# Side-chain changes in a minibinder for a STAS domain protein

The starting design was a 70-residue minibinder modelled against a STAS domain-containing protein from Aquabacterium sp.

Target sequence: MTSDYALPAELTIYTIGEVHAQCLNWMKQDQAEHIRLRINAGEVTEVDAAGIQLLLSLSKSLLADHRELQLLSPSTALAAACSALGVDSLLGSPERKGAAQ

Starting binder sequence: SFYYAAFREFFDILLKSGKLTSRIFKTLLLTGEIFMKDMSPEERKEAREEYKEALRIYRELYGEDFEEEE

A model of the two together, with the target as the first chain:
């Protein structure tokens, strides 16, 4: 029943302020009971460097609390952008890690 | 907040891979200004120091391609 937060289709400099606020609220709602913060990334169709920076920032914030960012079902557009910018580590293995937990 | 550490990591990745362009660098700076609105004054001060250092490195490596618009 509980839905994980989903990134919007557009993850760019033009949307990044709103998405950042939404992600911060999601972190609060999760109550830090889970070592992995789950975010659905399947709907992303457009992403730029601002979007990647947001995800890296979230990952670093979580790591400071001994937590991890888990992107669920990353879209082709997001995966391509991560590969193109050299940050494939953001993608991890969400399907396998989610199942194993 | 660890925003400025993530900014520096991404900057370094792009720089080492040869993918850092002035358009991308400008986008990272603008993103940082947006994120700073949610930071404490002290965190913002630290973040600005990291942005100034990144700008210095960018100018040193690529010349004066990017004008200072702070």
């Amino acid at each position: 029943m509980t839905s994980d937060y989903a990134l919007p289709a557009e993850l760019t400099i033009y949307t990044i302020g709103e998405v950042h606020a939404q992600c911060l609220n999601w972190m609060k709602q999760d109550q830090a009971e889970h070592i992995r913060l789950r975010i659905n990334a399947g709907e992303v169709t457009e992403v730029d460097a601002a979007g990647i920076q947001l995800l890296l920032s979230l990952s670093k914030s979580l790591l400071a609390d001994h937590r991890e960012l888990q992107l669920l079902s990353p879209s082709t557009a997001l995966a391509a952008a991560c590969s193109a910018l050299g940050v494939d580590s953001l993608l991890g293995s969400p399907e396998r890690k989610g199942a194993a937990q | 907040s660890f925003y400025y550490a993530a900014f520096r990591e991404f900057f370094d990745i792009l720089l080492k891979s040869g993918k850092l362009t002035s358009r991308i660098f400008k986008t990272l700076l603008l993103t940082g200004e947006i994120f700073m609105k949610d930071m404490s004054p002290e965190e913002r001060k630290e973040a600005r120091e990291e942005y100034k250092e990144a700008l210095r490195i960018y100018r040193e490596l690529y010349g004066e391609d990017f004008e200072e618009e702070e």

The binder sat across a largely helical surface. Its N-terminal loop lay along target Q53, L56, S57, K60 and A64. From its first helix, F10 reached a mostly nonpolar patch formed by target A49, I52, Q53, L56, L85 and V87, while E9 made a salt bridge with target K60. Its second helix laid T27, L28 and T31 around target A49, A50 and Q53, then F35 and D38 against target H20.

All structures and binding outcomes here were computed by structure prediction, and none was measured. Mutations always refer to the binder, and each round was compared with the baseline, the best design up to that point.

## Round 1: F10M, L14E, F35Y

Together, F10M, L14E and F35Y were predicted to bind far more weakly than the starting design. Methionine kept target I52, L56 and L85 but lost A49, Q53 and V87. Glutamate gave up the leucine's contact with target L85, and tyrosine retained only target I16, losing H20 and L54. Thinner nonpolar packing along both helices probably explained the drop.

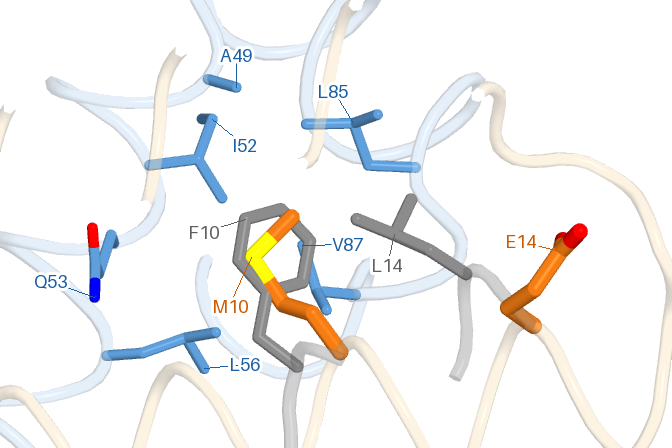
F10M and L14E near target I52, L56 and L85, with old side chains in gray, new ones in orange and target residues in blue. The close-ups each come from a single predicted structure, whose polar contacts are dashed; only those that persist from model to model count as bonds in the text.

## Round 2: E9H, F10A, T27Y

The variant carrying E9H, F10A and T27Y ranked far worse. It could not be placed reliably on the target, so its contacts were unknown. The mutations removed the acid paired with target K60, stripped the ring from the nonpolar patch, and put a bulky group where threonine had fitted against target I13, A49 and A50. Any of these could have contributed.

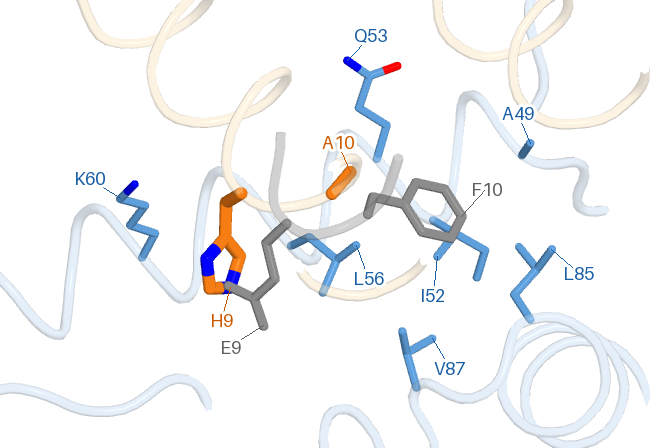
F10A and E9H with target I52, L56, K60 and L85.

## Round 3: F2E, F10L, F35H

F2E, F10L and F35H made a poorer predicted binder. Leucine reached only target I52 and Q53, suggesting that hydrophobicity alone could not replace the broad phenyl ring. Histidine hydrogen-bonded to target H20 but lost I16 and L54. Glutamate lay against target K60 and S61 without forming a salt bridge.

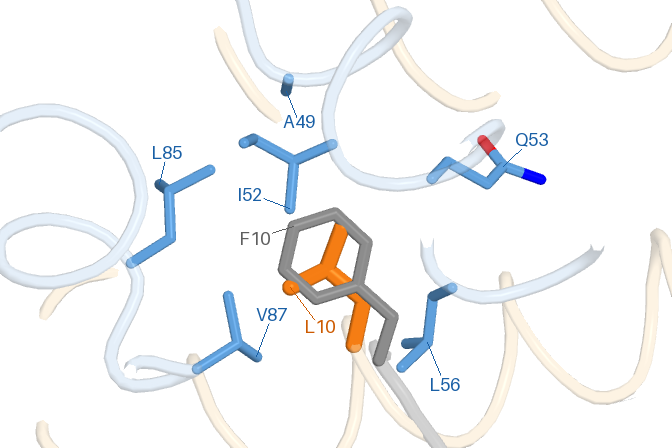
F10L beside target I52, Q53, L56 and L85.

## Round 4: F7Q, D38N

With F7Q and D38N, predicted binding was essentially unchanged, and the baseline stayed. Glutamine rested on target Q53, which the phenylalanine had only grazed. Asparagine preserved the hydrogen bond to target H20 and added contact with L24, so that bond apparently did not require a negative charge.

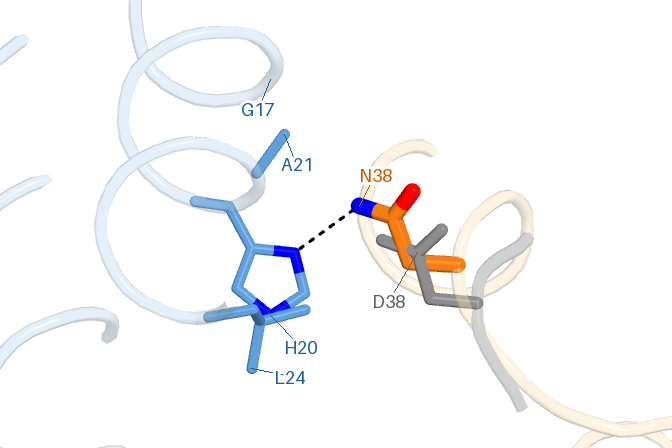
D38N next to target H20 and L24.

## Round 5: A6I, T31V

A6I and T31V were predicted to destabilize the complex. Isoleucine met the same target residues as alanine had, L56, S57 and K60, so its bulk reached nothing new. Valine, shaped like threonine but lacking the hydroxyl, kept target A50 and Q53 and lost I16, as did binder F35. The added hydrophobicity may have come at the expense of fit.

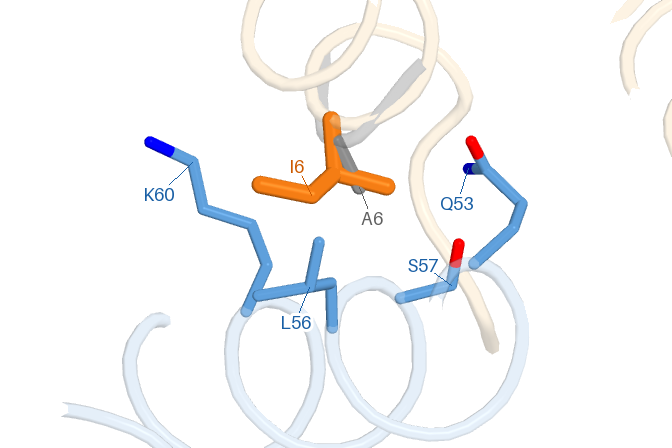
A6I against target L56, S57 and K60.

## Round 6: L28R, D38N

Pairing L28R with D38N gave a much poorer predicted binder, with no dependable placement on the target. Because D38N had been tolerated in round 4, the arginine was the likelier cause. It put a long, charged side chain where leucine had rested on target A49 and Q53.

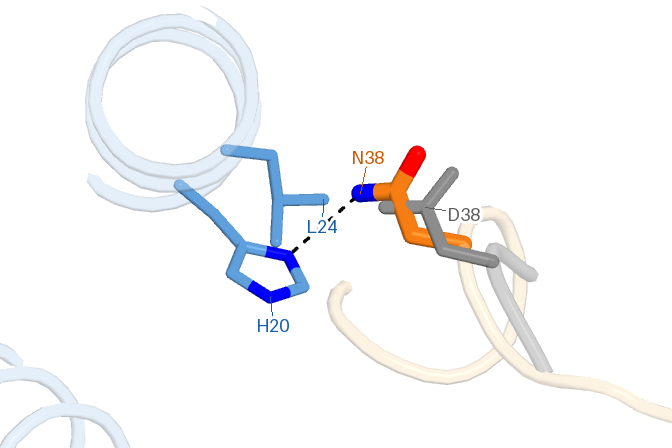
D38N with target H20 and L24.

## Round 7: A5Y, L28T, F35H

The combination of A5Y, L28T and F35H ranked worse. Tyrosine, like the alanine before it, only brushed target K60. The shorter threonine kept target Q53 but lost A49. Histidine again traded target I16 and L54 for a hydrogen bond to H20, seemingly a poor exchange at a partly nonpolar site.

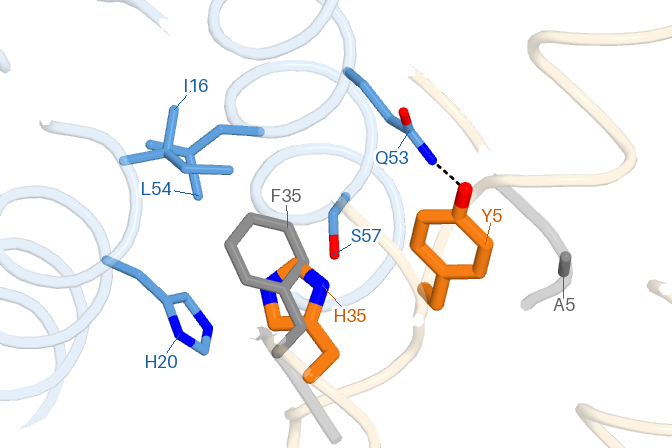
F35H and A5Y, with target I16, H20, Q53 and L54.

## Round 8: F10V, L28E

F10V with L28E was predicted to bind far worse, and the model found no convincing arrangement of the two chains. Valine was probably too short to span the patch from target A49 to V87, while glutamate introduced a charge where leucine had covered target A49. Their separate effects could not be told apart.

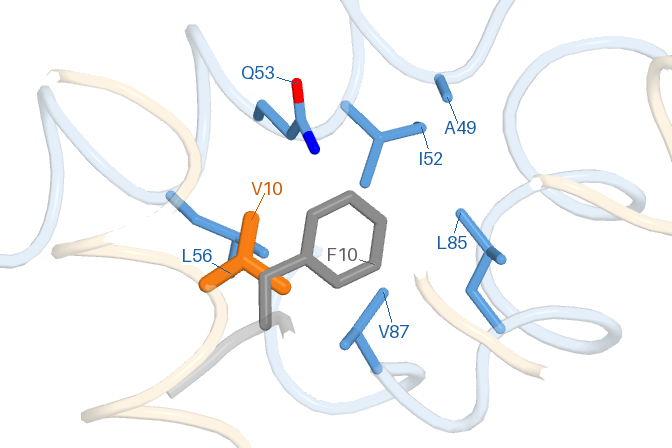
F10V at the patch around target I52, L56 and V87.

## Round 9: F10Y, F35S

Introducing F10Y and F35S was predicted to destabilize the complex severely, and the binder's position was left uncertain. Tyrosine added a hydroxyl to a ring that had sat among mostly nonpolar groups, where burying it could be costly. Serine removed the ring that had bridged target I16, H20 and L54.

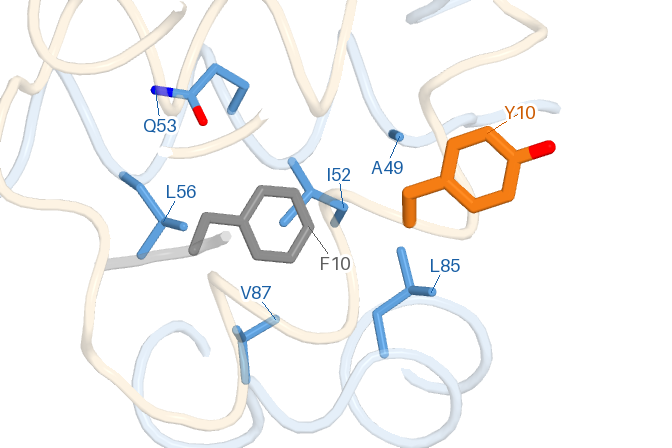
F10Y, with the variant laid onto the earlier design's pose, beside target I52, L56, L85 and V87.

## Round 10: Y4H, A5S

Y4H and A5S were predicted to bind more tightly, and this variant became the baseline. The tyrosine had made no lasting contact with the target. Histidine lay against target K60 and S61, and its backbone hydrogen-bonded to S57 and S61. Serine only skimmed target Q53 and S57.

Nearby, binder Y3 gained a hydrogen bond to target H20, and binder F35 reached target Q53, although a few contacts elsewhere lapsed. The gain plausibly came from a better-seated N-terminal loop, but neither mutation was tested alone.

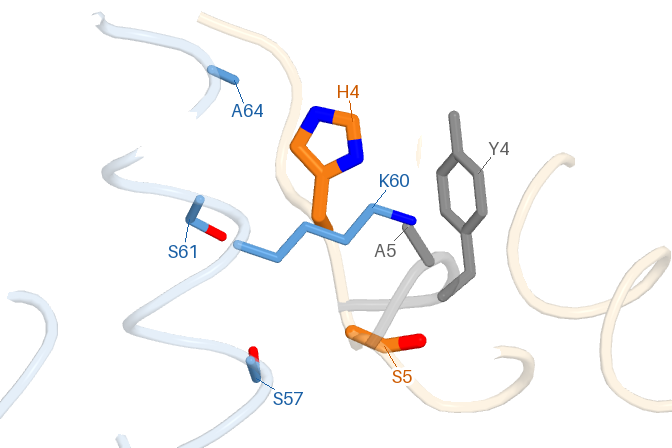
Y4H and A5S, with the old binder laid onto the new pose, beside target S57, K60 and S61.

## Round 11: D12E, G32A, F35L

Against the new baseline, D12E, G32A and F35L ranked worse. Position 12 made no stable contact with either acid, and the alanine scarcely reached target Q53. The clearest loss was at position 35, where leucine held target H20 but let go of I16, Q53 and L54. Binder Y3 also lost its hydrogen bond to target H20.

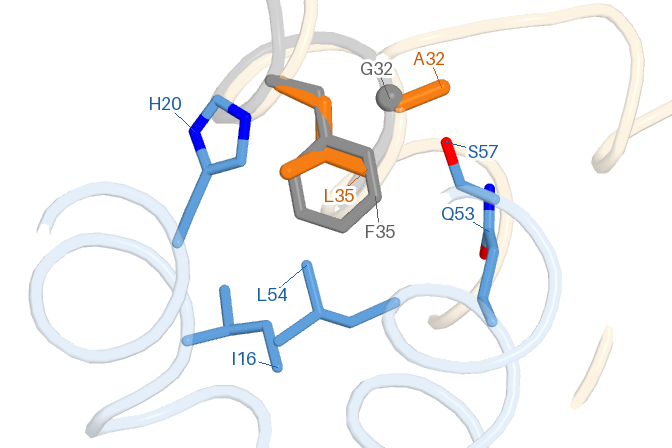
F35L and G32A near target I16, H20, Q53 and L54.

## Round 12: E9L, F10M

Predicted binding weakened with E9L and F10M. Leucine could not replace the salt bridge to target K60 and only grazed L56. Methionine covered target A49, I52, Q53 and L56 but missed L85 and V87. As in round 1, the flexible chain covered only part of what the ring had.

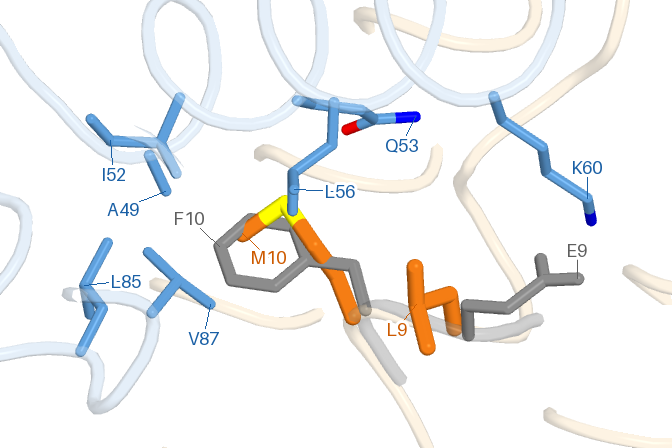
F10M and E9L with target L56, K60, L85 and V87.

## Round 13: H4T, E9S, L28A

H4T, E9S and L28A yielded a far poorer predicted binder. Threonine lost the histidine's packing and its backbone hydrogen bonds to target S57 and S61, while serine gave up the salt bridge to target K60. Alanine made a backbone hydrogen bond to target Q53. Binder F2 moved onto target H20, L24 and L58, suggesting that the loop had rearranged.

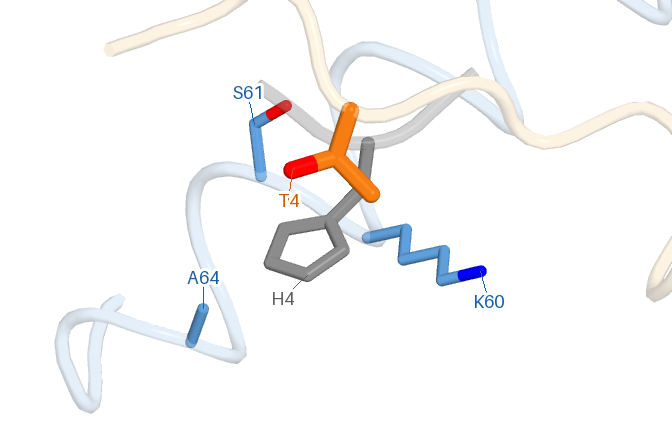
H4T beside target K60, S61 and A64.

## Round 14: Y3Q, L28Y, L30Y

The design with Y3Q, L28Y and L30Y was predicted to bind worse. Glutamine left target H20 and S57 for S61 and A64, and binder H4 lost its backbone hydrogen bonds. The new tyrosines met only target Q53 and I13, respectively, which the leucines had already touched. A displaced loop was a plausible cause.

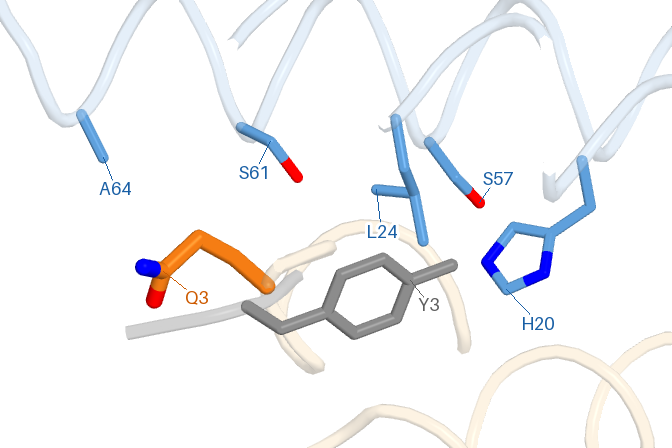
Y3Q with target H20, S57, S61 and A64.

## Round 15: F7Y, F10Y, F35L

F7Y, F10Y and F35L ranked far below the baseline. Position 7 still made only glancing contact with target Q53. Tyrosine at position 10 lost target A49 and L85, so keeping an aromatic ring did not preserve the fit. Leucine at position 35 again touched only target H20.

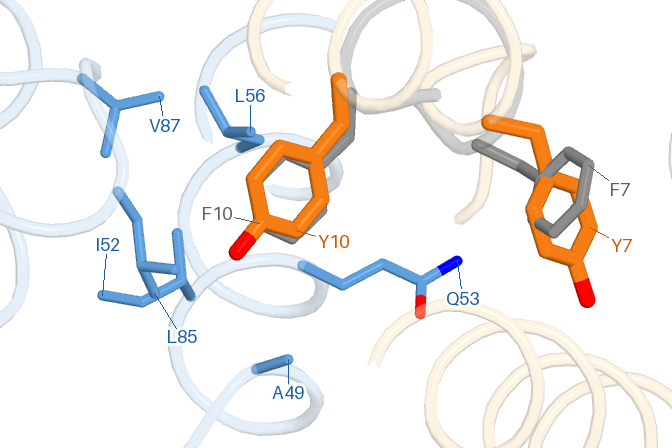
F10Y and F7Y near target A49, Q53, L56 and L85.

## Round 16: S1T, L30R, F35I

S1T, L30R and F35I were predicted to bind more weakly. Threonine lost the serine's hydrogen bond to target D65, and arginine hardly touched target I13, on which leucine had rested. Isoleucine kept only target L54. Like leucine, it appeared unable to match the reach of phenylalanine at position 35.

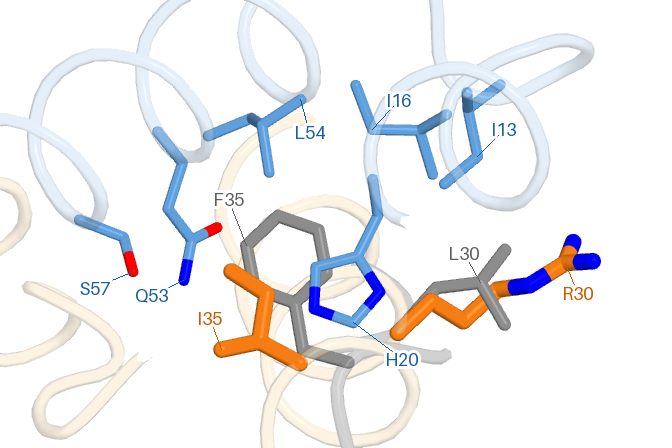
F35I and L30R with target I13, I16, H20 and L54.

## Round 17: K19Q, T27A

K19Q and T27A were predicted to destabilize the complex greatly. Glutamine kept the hydrogen bond to the backbone of target A84 and the contact with L85, though it no longer packed against A84. Alanine lost the threonine's packing on target A49 and A50. Binder H4 also lost its backbone hydrogen bonds, a distant effect that the local changes did not explain.

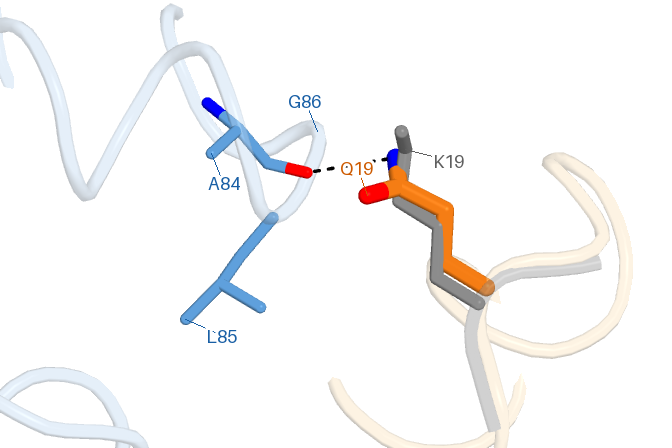
K19Q beside target A84, L85 and G86.

## Round 18: I13Y, I34F, D38H

The binder mutations I13Y, I34F and D38H ranked much worse. Tyrosine exchanged packing on target V87 for contact with G86 and a hydrogen bond to its backbone. Phenylalanine kept target I16 and added G17. Histidine lost target H20 and L24 altogether, and binder Y3 also stopped hydrogen-bonding to target H20. The new contacts apparently could not offset these losses.

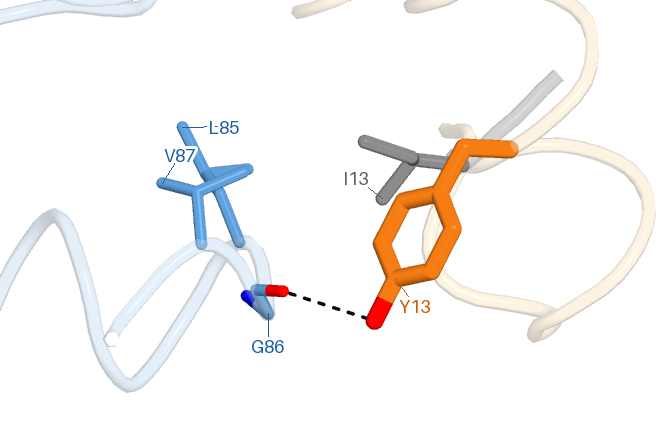
Binder I13Y next to target L85, G86 and V87.

## Round 19: Y3L, A6G, F7I

Y3L, A6G and F7I made a better predicted binder and were carried forward. Leucine gave up the tyrosine's hydrogen bonds to target H20 and S57 and settled on the nonpolar L24. Glycine lost the alanine's contact with target L56, and isoleucine remained at the fringe of target Q53.

Binder L28 now packed against target Q53, and binder F35 extended to target S57. Glycine's flexibility may have let the loop and helices settle more closely, though the contacts did not single out any mutation.

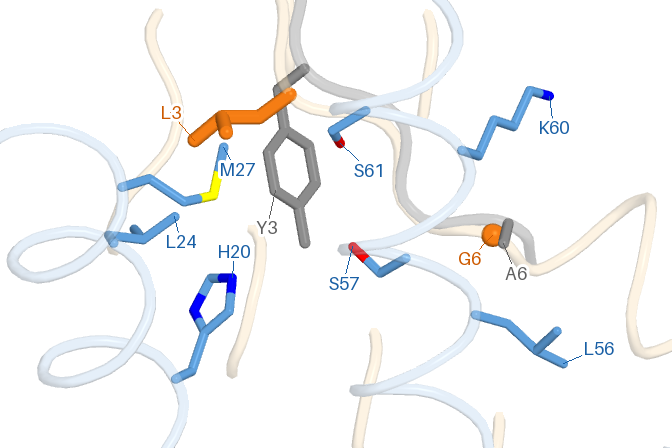
Y3L and A6G near target H20, L24, L56 and S57.

## The resulting design

The round 19 variant was the best overall. It carried Y3L, Y4H, A5S, A6G and F7I and ranked far better than the start, with a confidently predicted interface.

Final binder sequence: SFLHSGIREFFDILLKSGKLTSRIFKTLLLTGEIFMKDMSPEERKEAREEYKEALRIYRELYGEDFEEEE

In this model, the backbone of binder S5 hydrogen-bonded to target Q53. The binder's third helix also took part, with E50 forming a salt bridge to target K60 and Y51 hydrogen-bonding to target Q53.

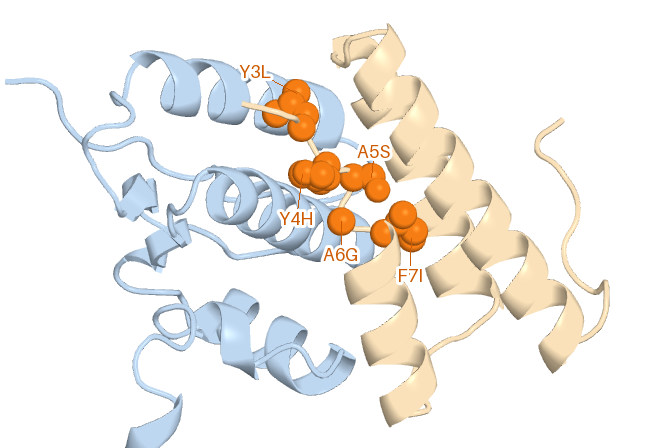
The whole final complex, with the target pale blue, the binder pale orange and side chains that differ from the start as orange spheres.

## What this target wants from a binder

The predictions favored phenylalanine at binder position 10, spanning the patch around target I52, L56, L85 and V87, and at position 35, bridging target I16, H20 and L54. Every variant that replaced either ring ranked lower, even with tyrosine, although other mutations always came along.

Around these rings, the favored binder had compact threonines at 27 and 31 over target A50, leucine at 28 against target Q53, and nonpolar residues at 13, 14 and 34. It also offered an acid near target K60 and a hydrogen-bonding partner for target H20, for which either aspartate or asparagine served at 38.

Both predicted gains came from the N-terminal segment, ending with leucine at 3 on target L24, histidine at 4 with its backbone bonded to target S57 and S61, and small residues at 5 and 6. The predictions argued against charges at binder positions 14 and 28, against displacing that loop, and against giving up broad nonpolar packing for an isolated hydrogen bond.